Antibody variants against a tail fiber protein

A methionine at the very start of the target sequence is the landmark of this site. The target is a tail fiber protein, or possibly one domain of it, and its fold brings that methionine together with two aromatic residues and a glutamate from the far end of the chain. The binder is an antibody Fv, made of heavy and light variable domains.

Target sequence: MASILAPGNTAATSTDVVLAAGETATLGVYSAADGQLAGTMRFLVLMATPGADNVVADLTNHNRAVTVAGPGTFRVKRLASDGTAFGVFSEV

Starting design: VH: EVQLVQSGAEVKKPGSSVKVSCKASGYTFTNYKMHWVRQAPGQGLEWIGEIIPNSGRTKYNQKFKDRATLTVDKSTSTAYMELSSLRSEDTAVYYCARFGRRSGIYGFDVWGQGTLVTVSS VL: DIQMTQSPSSVSASVGDRVTITCKASQSIDFFYAWYQQKPGKSPKLLIYKANNLHSGVPSRFSDSGSGTDFTLTISSLQPEDFATYFCQQLWDKPYTFGGGTKVEIK

A model of the two together, with the target as the first chain:
Amino acid sequence: MASILAPGNTAATSTDVVLAAGETATLGVYSAADGQLAGTMRFLVLMATPGADNVVADLTNHNRAVTVAGPGTFRVKRLASDGTAFGVFSEV
Amino acid sequence: EVQLVQSGAEVKKPGSSVKVSCKASGYTFTNYKMHWVRQAPGQGLEWIGEIIPNSGRTKYNQKFKDRATLTVDKSTSTAYMELSSLRSEDTAVYYCARFGRRSGIYGFDVWGQGTLVTVSS
Amino acid sequence: DIQMTQSPSSVSASVGDRVTITCKASQSIDFFYAWYQQKPGKSPKLLIYKANNLHSGVPSRFSDSGSGTDFTLTISSLQPEDFATYFCQQLWDKPYTFGGGTKVEIK
Repeated sequence: MASILAPGNTAATSTDVVLAAGETATLGVYSAADGQLAGTMRFLVLMATPGADNVVADLTNHNRAVTVAGPGTFRVKRLASDGTAFGVFSEV
Repeated sequence: EVQLVQSGAEVKKPGSSVKVSCKASGYTFTNYKMHWVRQAPGQGLEWIGEIIPNSGRTKYNQKFKDRATLTVDKSTSTAYMELSSLRSEDTAVYYCARFGRRSGIYGFDVWGQGTLVTVSS
Repeated sequence: DIQMTQSPSSVSASVGDRVTITCKASQSIDFFYAWYQQKPGKSPKLLIYKANNLHSGVPSRFSDSGSGTDFTLTISSLQPEDFATYFCQQLWDKPYTFGGGTKVEIK
């Protein structure tokens, strides 16, 4: 695994995950301590395109990880919340 | 059946290099990372590094970064681990192992049979 | 590097005994760990991954518990084929370190 966004509860965007054609990555949430995502905390999985990022999945307490397939550049946006601090990991 | 078959045992002198092969069969080689692990006699397991077969991208344990080289040949579904500047403490059984993430298995789910490398003068 | 401290280093037990093996990580690894069984002269074999997931073909007498830093592998009723060395491994951060191993021997 690698952390692409440190744990926090403020709005933030991860570092990029660049995938070649035929590659996949698992993107998921983690915390410094065991916990559950607050009902208001939400992570948007984005695929970059010229001029915009497109939502391709979200990470929630019910769906803590997703696999994305290349080719493409992916990033994860944490929405602000008042709950437990969560970060994002990647596994290519 | 999924299988990793490694090259045979080798005896090497200090200062030389060894290249161990790991031929995969029974699965799509480019869908799974390949890892290399070693085990000195009577000792525990030590992770050497990984390679993504599709792109050839690697990550190494810093201990081995200057001496280990991981490569693949996609046309033969074969992974290679080369270790240079061999020392007596490099005497170990070297394993290739597949990381099963693409099958939903977050562990090394398939291992080669191991290759004994003996470094002695 | 994340250190994995495994205990005990060996245990002598009889068939039918309950055996427990512990691993402690030097920092939180969430659920990202695995357990392996290794018999003499053989390569390791995956038992459990990502906490409570038994690998295919692994008997239900094998289980684990824990998260974060402390993990326990349990063999509920030891069988003759279970005499082996067991390793934990963290898969959270590279290098992917292993515990020192626990040799389970027949009494």

All structures here are predicted, and the binding outcomes are computed from their interfaces rather than measured. Residues are numbered sequentially along each chain, not by an antibody scheme.

In the starting model, heavy Tyr106, light Phe32 and light Trp92 gather around target Met1. Heavy Lys33 forms a salt bridge with target Glu91, heavy Arg57 forms another with target Glu23, and heavy Arg101 lies along the target strand from Thr24 to Thr26. Each variant makes one change to the current lead, which at first is the starting design, and is compared with it.

1. Changing heavy Phe99 to Tyr, in CDR-H3, lowers predicted affinity. The phenylalanine rests against target Glu91, while the tyrosine variant cannot be placed reliably on the target. The only addition is a hydroxyl, so there may be no room for it, or no partner to repay the cost of burying it. The starting design remains the current lead.

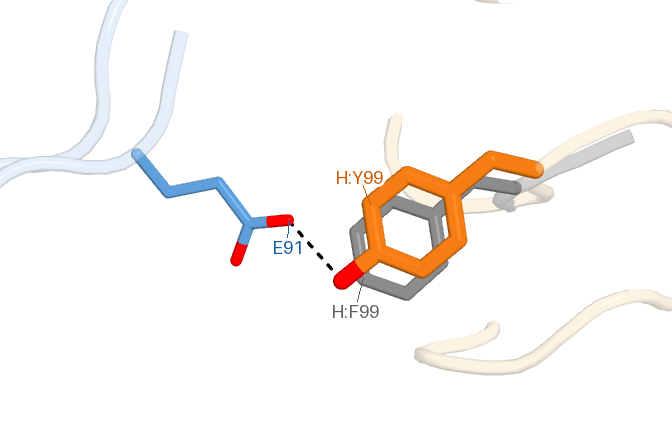
Heavy Phe99 to Tyr beside target Glu91, with the old side chain in gray, the new one in orange and the target in blue. Dashes in these pictures mark polar contacts in a single prediction; only those that persist from model to model count as bonds in the text.

2. With heavy Arg102 to Phe, also in CDR-H3, predicted affinity is higher. Both side chains only graze target Thr24. Elsewhere, hydrogen bonds disappear between heavy Asn54 and the backbone of target Ala21, and between light Tyr96 and target Glu91. The contacts do not explain the gain, but this variant becomes the current lead.

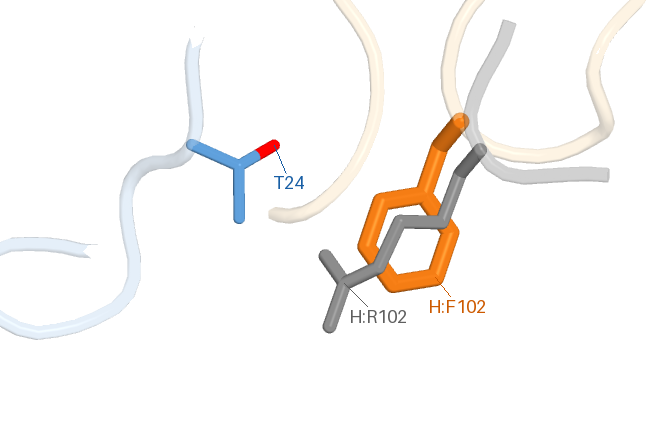
Heavy Arg102 to Phe, shown with target Thr24.

3. Next door, heavy Arg101 to Tyr gives far lower predicted affinity and is dropped. In the current lead, the arginine hydrogen bonds to the side chains of target Thr24 and Thr26 and to the backbone of Thr24 and Glu91, while lying against Ala25, Glu91 and Val92. With tyrosine, no dependable arrangement of the complex emerges. A rigid ring with one hydroxyl probably cannot replace a flexible side chain that donates hydrogen bonds in several directions.

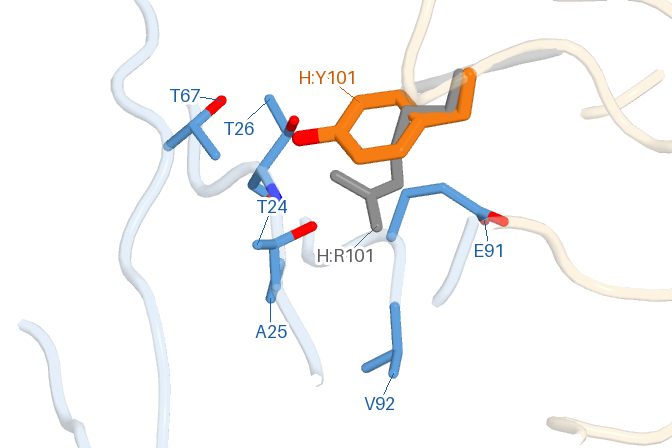
Heavy Arg101 to Tyr, laid onto the earlier design's pose, with target Thr24 to Thr26, Glu91 and Val92.

4. Predicted affinity is also much lower for heavy Arg101 to Gly, so the arginine stays. Glycine removes the whole side chain that spans target Thr24, Thr26 and Glu91, and the binder's position becomes uncertain. It may loosen the loop as well. Since both a large ring and an empty position fare badly, losing the arginine's contacts is a likelier explanation than crowding alone.

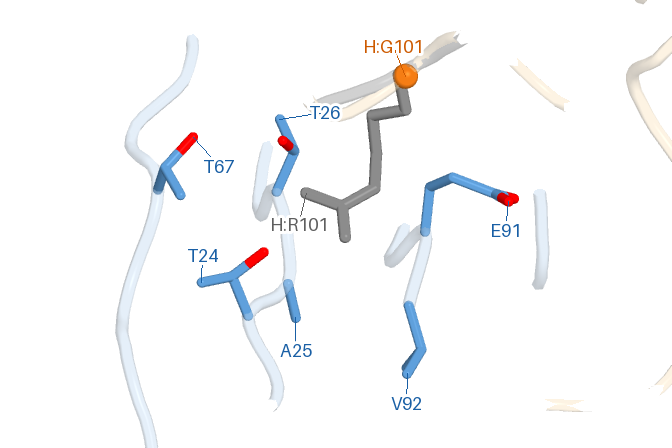
Heavy Arg101 to Gly, overlaid on the earlier design's pose near target Thr24, Thr26, Thr67 and Glu91.

5. Light Ser28 to Asn, in CDR-L1, leaves predicted affinity about the same. The serine just brushes target Ala32, and the longer asparagine reaches its backbone with a hydrogen bond. At the rim of an interface, such a bond may simply replace one made with water, for little net benefit. The change is not carried forward.

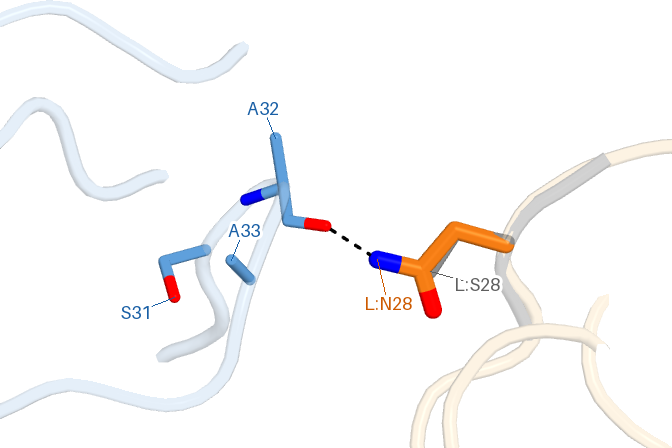
Light Ser28 to Asn next to target Ser31, Ala32 and Ala33.

6. In CDR-L3, light Trp92 to Lys sends predicted affinity far lower. The tryptophan covers target Met1, Tyr30 and Phe89, a hydrophobic patch that suits its broad ring system. The lysine variant yields no trustworthy bound structure, plausibly because a thin, charged side chain covers little of that patch and is costly to take out of water. The current lead keeps its tryptophan.

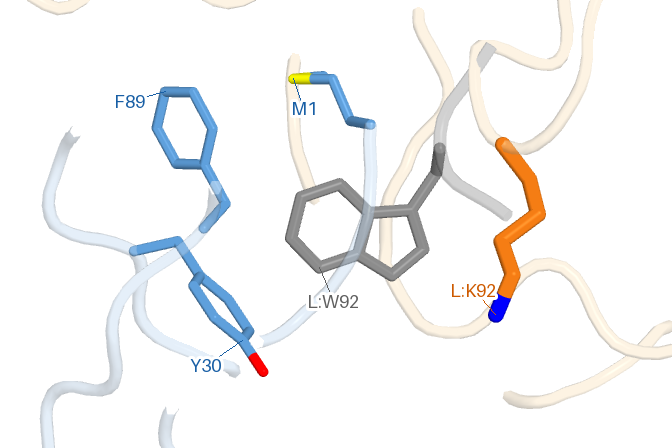
Light Trp92 to Lys with target Met1, Tyr30 and Phe89.

7. The variant carrying light Phe32 to Tyr, in CDR-L1, has much lower predicted affinity and is set aside. The phenylalanine sits against target Met1 and Phe89, and with tyrosine the prediction no longer settles on a clear complex. The ring is retained, which points to the hydroxyl as a poor match, in size or polarity, for this nonpolar corner.

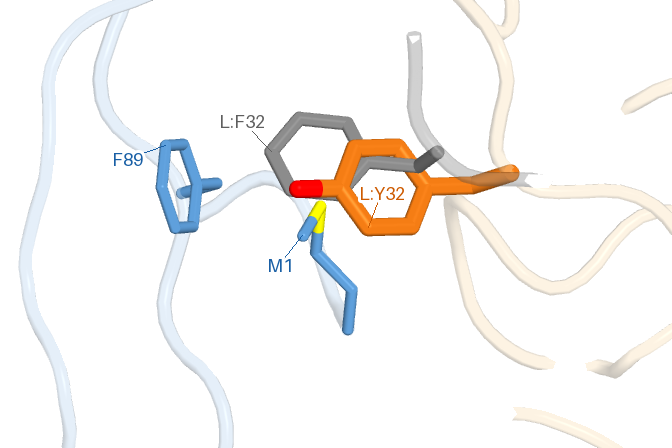
Light Phe32 to Tyr alongside target Met1 and Phe89.

8. Predicted affinity is essentially unchanged by light Asp93 to Asn, in CDR-L3. Either residue makes only glancing contact with target Met1, so the negative charge seems to matter little here. Heavy Asn54 regains its hydrogen bond to the backbone of target Ala21, with no evident benefit. The current lead stays as it is.

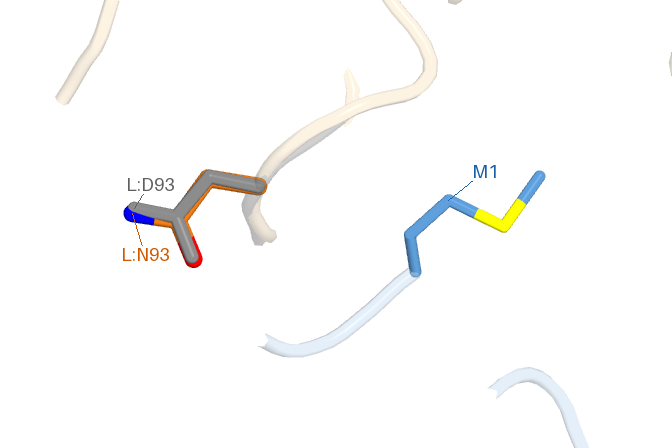
Light Asp93 to Asn near target Met1.

9. Heavy Tyr106 to Gln, in CDR-H3, sharply lowers predicted affinity. The tyrosine lies against target Met1, and the glutamine variant has no reliable placement. Methionine generally interacts well with aromatic rings, and a flexible, polar amide probably cannot supply the same surface. The tyrosine is kept.

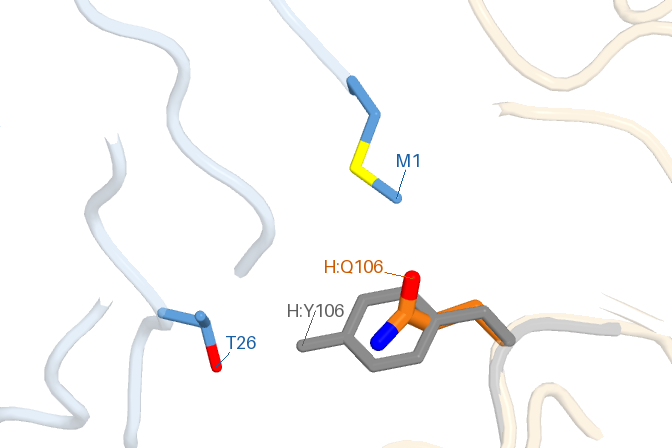
Heavy Tyr106 to Gln, placed on the earlier design's pose, with target Met1 and Thr26.

10. For heavy Ile52 to Met, in CDR-H2, predicted affinity is far lower, and the change is discarded. The isoleucine nestles against target Glu23 and Val92, whereas the methionine model is too uncertain to read contacts from. Both residues are hydrophobic, so shape may be the issue, with a compact, branched side chain fitting where a longer, more flexible one does not.

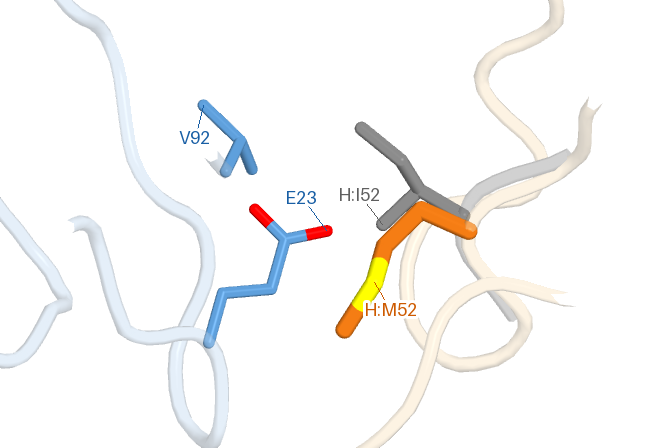
Heavy Ile52 to Met, superimposed on the earlier design's pose beside target Glu23 and Val92.

11. Changing heavy Lys33 to Arg, in CDR-H1, results in much lower predicted affinity. The lysine forms a salt bridge with target Glu91, and it both touches target Val92 and hydrogen bonds to its backbone. Arginine keeps the positive charge but gives no convincing complex. Its wider, flat tip may not fit the space that lysine's small amino group occupies. Lysine stays.

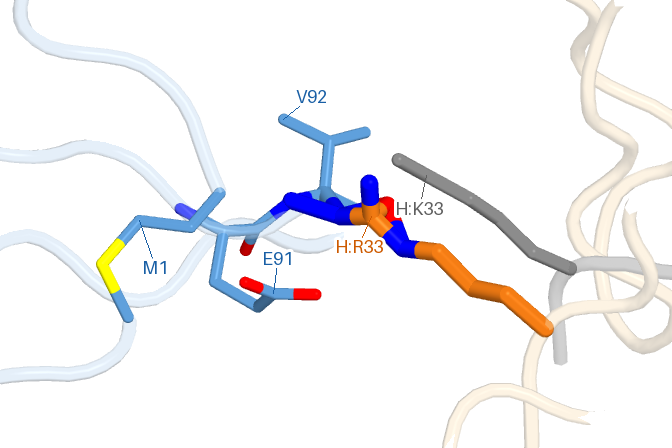
Heavy Lys33 to Arg with target Met1, Glu91 and Val92.

12. Heavy Asn54 to Ile, in CDR-H2, brings higher predicted affinity. The asparagine hydrogen bonds to the backbone of target Gly22 and touches Glu23. Isoleucine gives up that bond and fits against both residues, and neighboring heavy Ser55 now also leans on target Glu23. A snug fit against this loop appears to be worth more than the polar contact. This variant, which also carries heavy Phe102, is now the current lead.

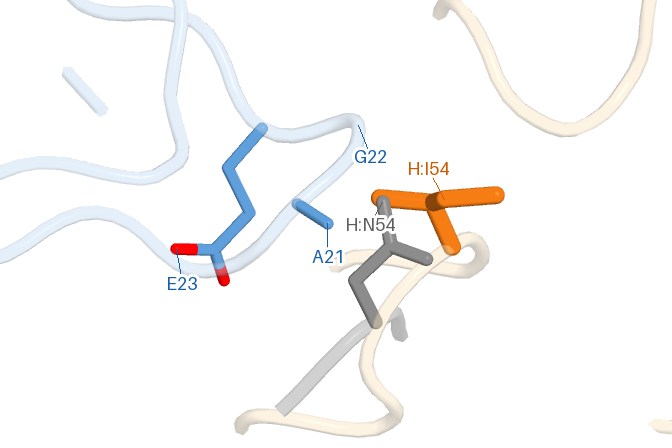
Heavy Asn54 to Ile beside target Ala21, Gly22 and Glu23.

13. With heavy Arg101 to Ser, predicted affinity is far lower, so the current lead holds. The arginine here still hydrogen bonds to target Thr24 and Thr26 and rests on Ala25 and Glu91, while the serine variant's position is unresolved. Serine can hydrogen bond but is probably too short to span these partners. Together with tyrosine and glycine, it suggests that this position needs both arginine's reach and its hydrogen bond donors.

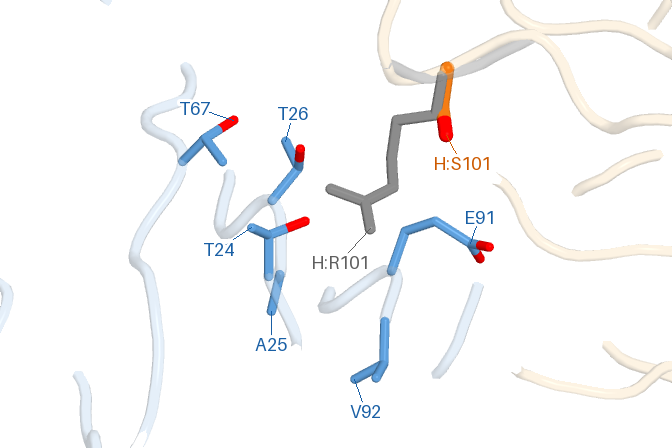
Heavy Arg101 to Ser, laid over the earlier design's pose, with target Thr24, Ala25, Thr26 and Glu91.

14. Predicted affinity is higher with light Asp30 to Phe, in CDR-L1. The aspartate sits close to target Asp34, putting like charges together. Phenylalanine removes that pairing and settles against target Tyr30, Ser31 and Ala32. Relief of repulsion and the new contact surface may both contribute, and this variant cannot separate them. The change joins the current lead.

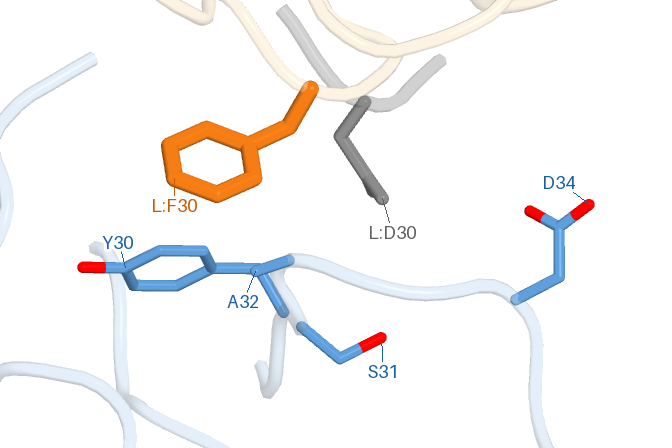
Light Asp30 to Phe with target Tyr30, Ser31, Ala32 and Asp34.

15. Heavy Lys33 to Tyr makes predicted affinity much lower and is not kept. Tyrosine touches target Val92, but the hydrogen bond to that residue's backbone and the salt bridge to target Glu91 are gone. Heavy Arg101 picks up a salt bridge with Glu91 and heavy Tyr106 now touches it, while heavy Ile52 loses contact with target Val92 and heavy Arg101 with target Ala25. This rearrangement apparently does not compensate. Read alongside the arginine variant, it suggests that lysine's charge and shape both matter.

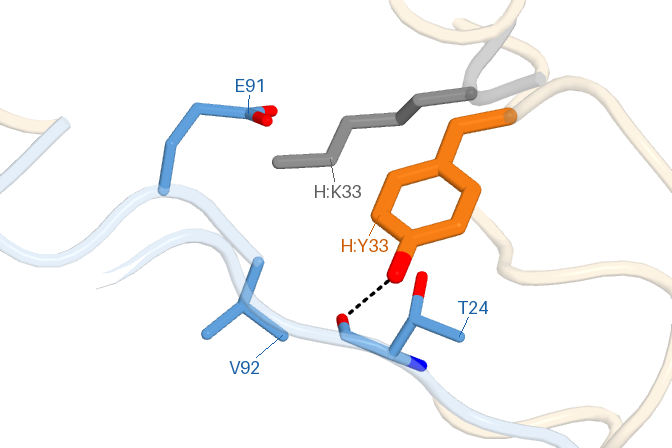
Heavy Lys33 to Tyr near target Thr24, Glu91 and Val92.

16. Heavy Tyr106 to Lys gives lower predicted affinity, leaving the current lead in place. The tyrosine rests on target Met1, but lysine finds no lasting contact with the target. Heavy Ile105 now meets Met1, and heavy Lys33 touches target Val92. Heavy Arg101 gains a salt bridge with target Glu91 but loses its hydrogen bond to Thr26 and its close fit against Ala25 and Glu91. As with glutamine, losing the ring is the likely cost, perhaps softened here by the neighbors' new contacts.

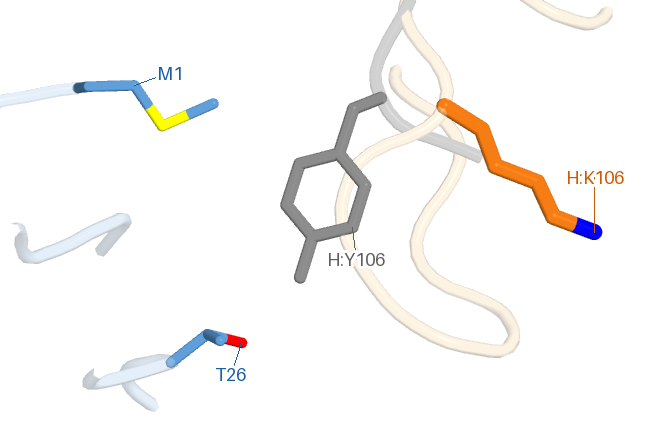
Heavy Tyr106 to Lys, shown with target Met1 and Thr26.

The best design overall is variant 14, which combines heavy Arg102 to Phe, heavy Asn54 to Ile and light Asp30 to Phe. Its predicted affinity is far higher than that of the starting design, and its interface is modelled with confidence.

Final design: VH: EVQLVQSGAEVKKPGSSVKVSCKASGYTFTNYKMHWVRQAPGQGLEWIGEIIPISGRTKYNQKFKDRATLTVDKSTSTAYMELSSLRSEDTAVYYCARFGRFSGIYGFDVWGQGTLVTVSS VL: DIQMTQSPSSVSASVGDRVTITCKASQSIFFFYAWYQQKPGKSPKLLIYKANNLHSGVPSRFSDSGSGTDFTLTISSLQPEDFATYFCQQLWDKPYTFGGGTKVEIK

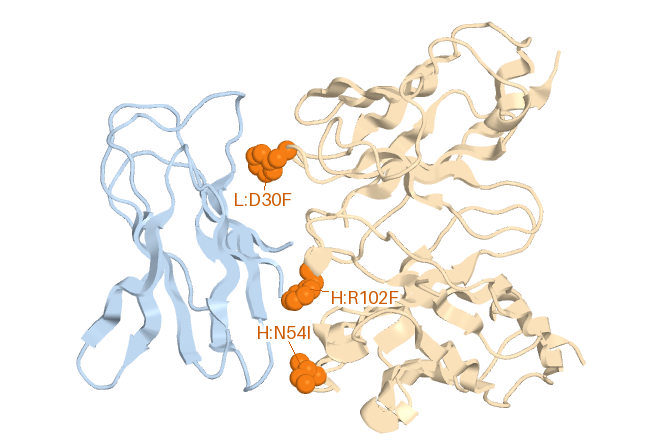
The whole final complex, with the target in pale blue, the binder in pale orange and the side chains that differ from the start as orange spheres.

So what does this target want from a binder? Around target Met1, Tyr30 and Phe89, the predictions favor an aromatic enclosure built from light Phe32, light Trp92 and heavy Tyr106, with light Leu91 and Tyr96 hydrogen bonding to the methionine's backbone. Around target Glu91 and Val92, they favor lysine at heavy 33 for the salt bridge, with isoleucine at heavy 52 and phenylalanine at heavy 99 fitted alongside. Arginine at heavy 101 links this region to target Thr24 and Thr26. Heavy Ser55 and Arg57 engage target Glu23, though no variant tests them.

At the edges of the site, the predictions favor hydrophobic side chains that lie against the target's loops: isoleucine at heavy 54 and phenylalanine at light 30. Phenylalanine is also preferred to arginine at heavy 102, for reasons the contacts leave open.

The predictions argue against a negative charge near target Asp34, against flexible polar or charged replacements for the rings around target Met1, and against giving up heavy Lys33 or Arg101. Even conservative changes deserve caution in the core, where Phe to Tyr, Ile to Met and Lys to Arg all lower predicted affinity.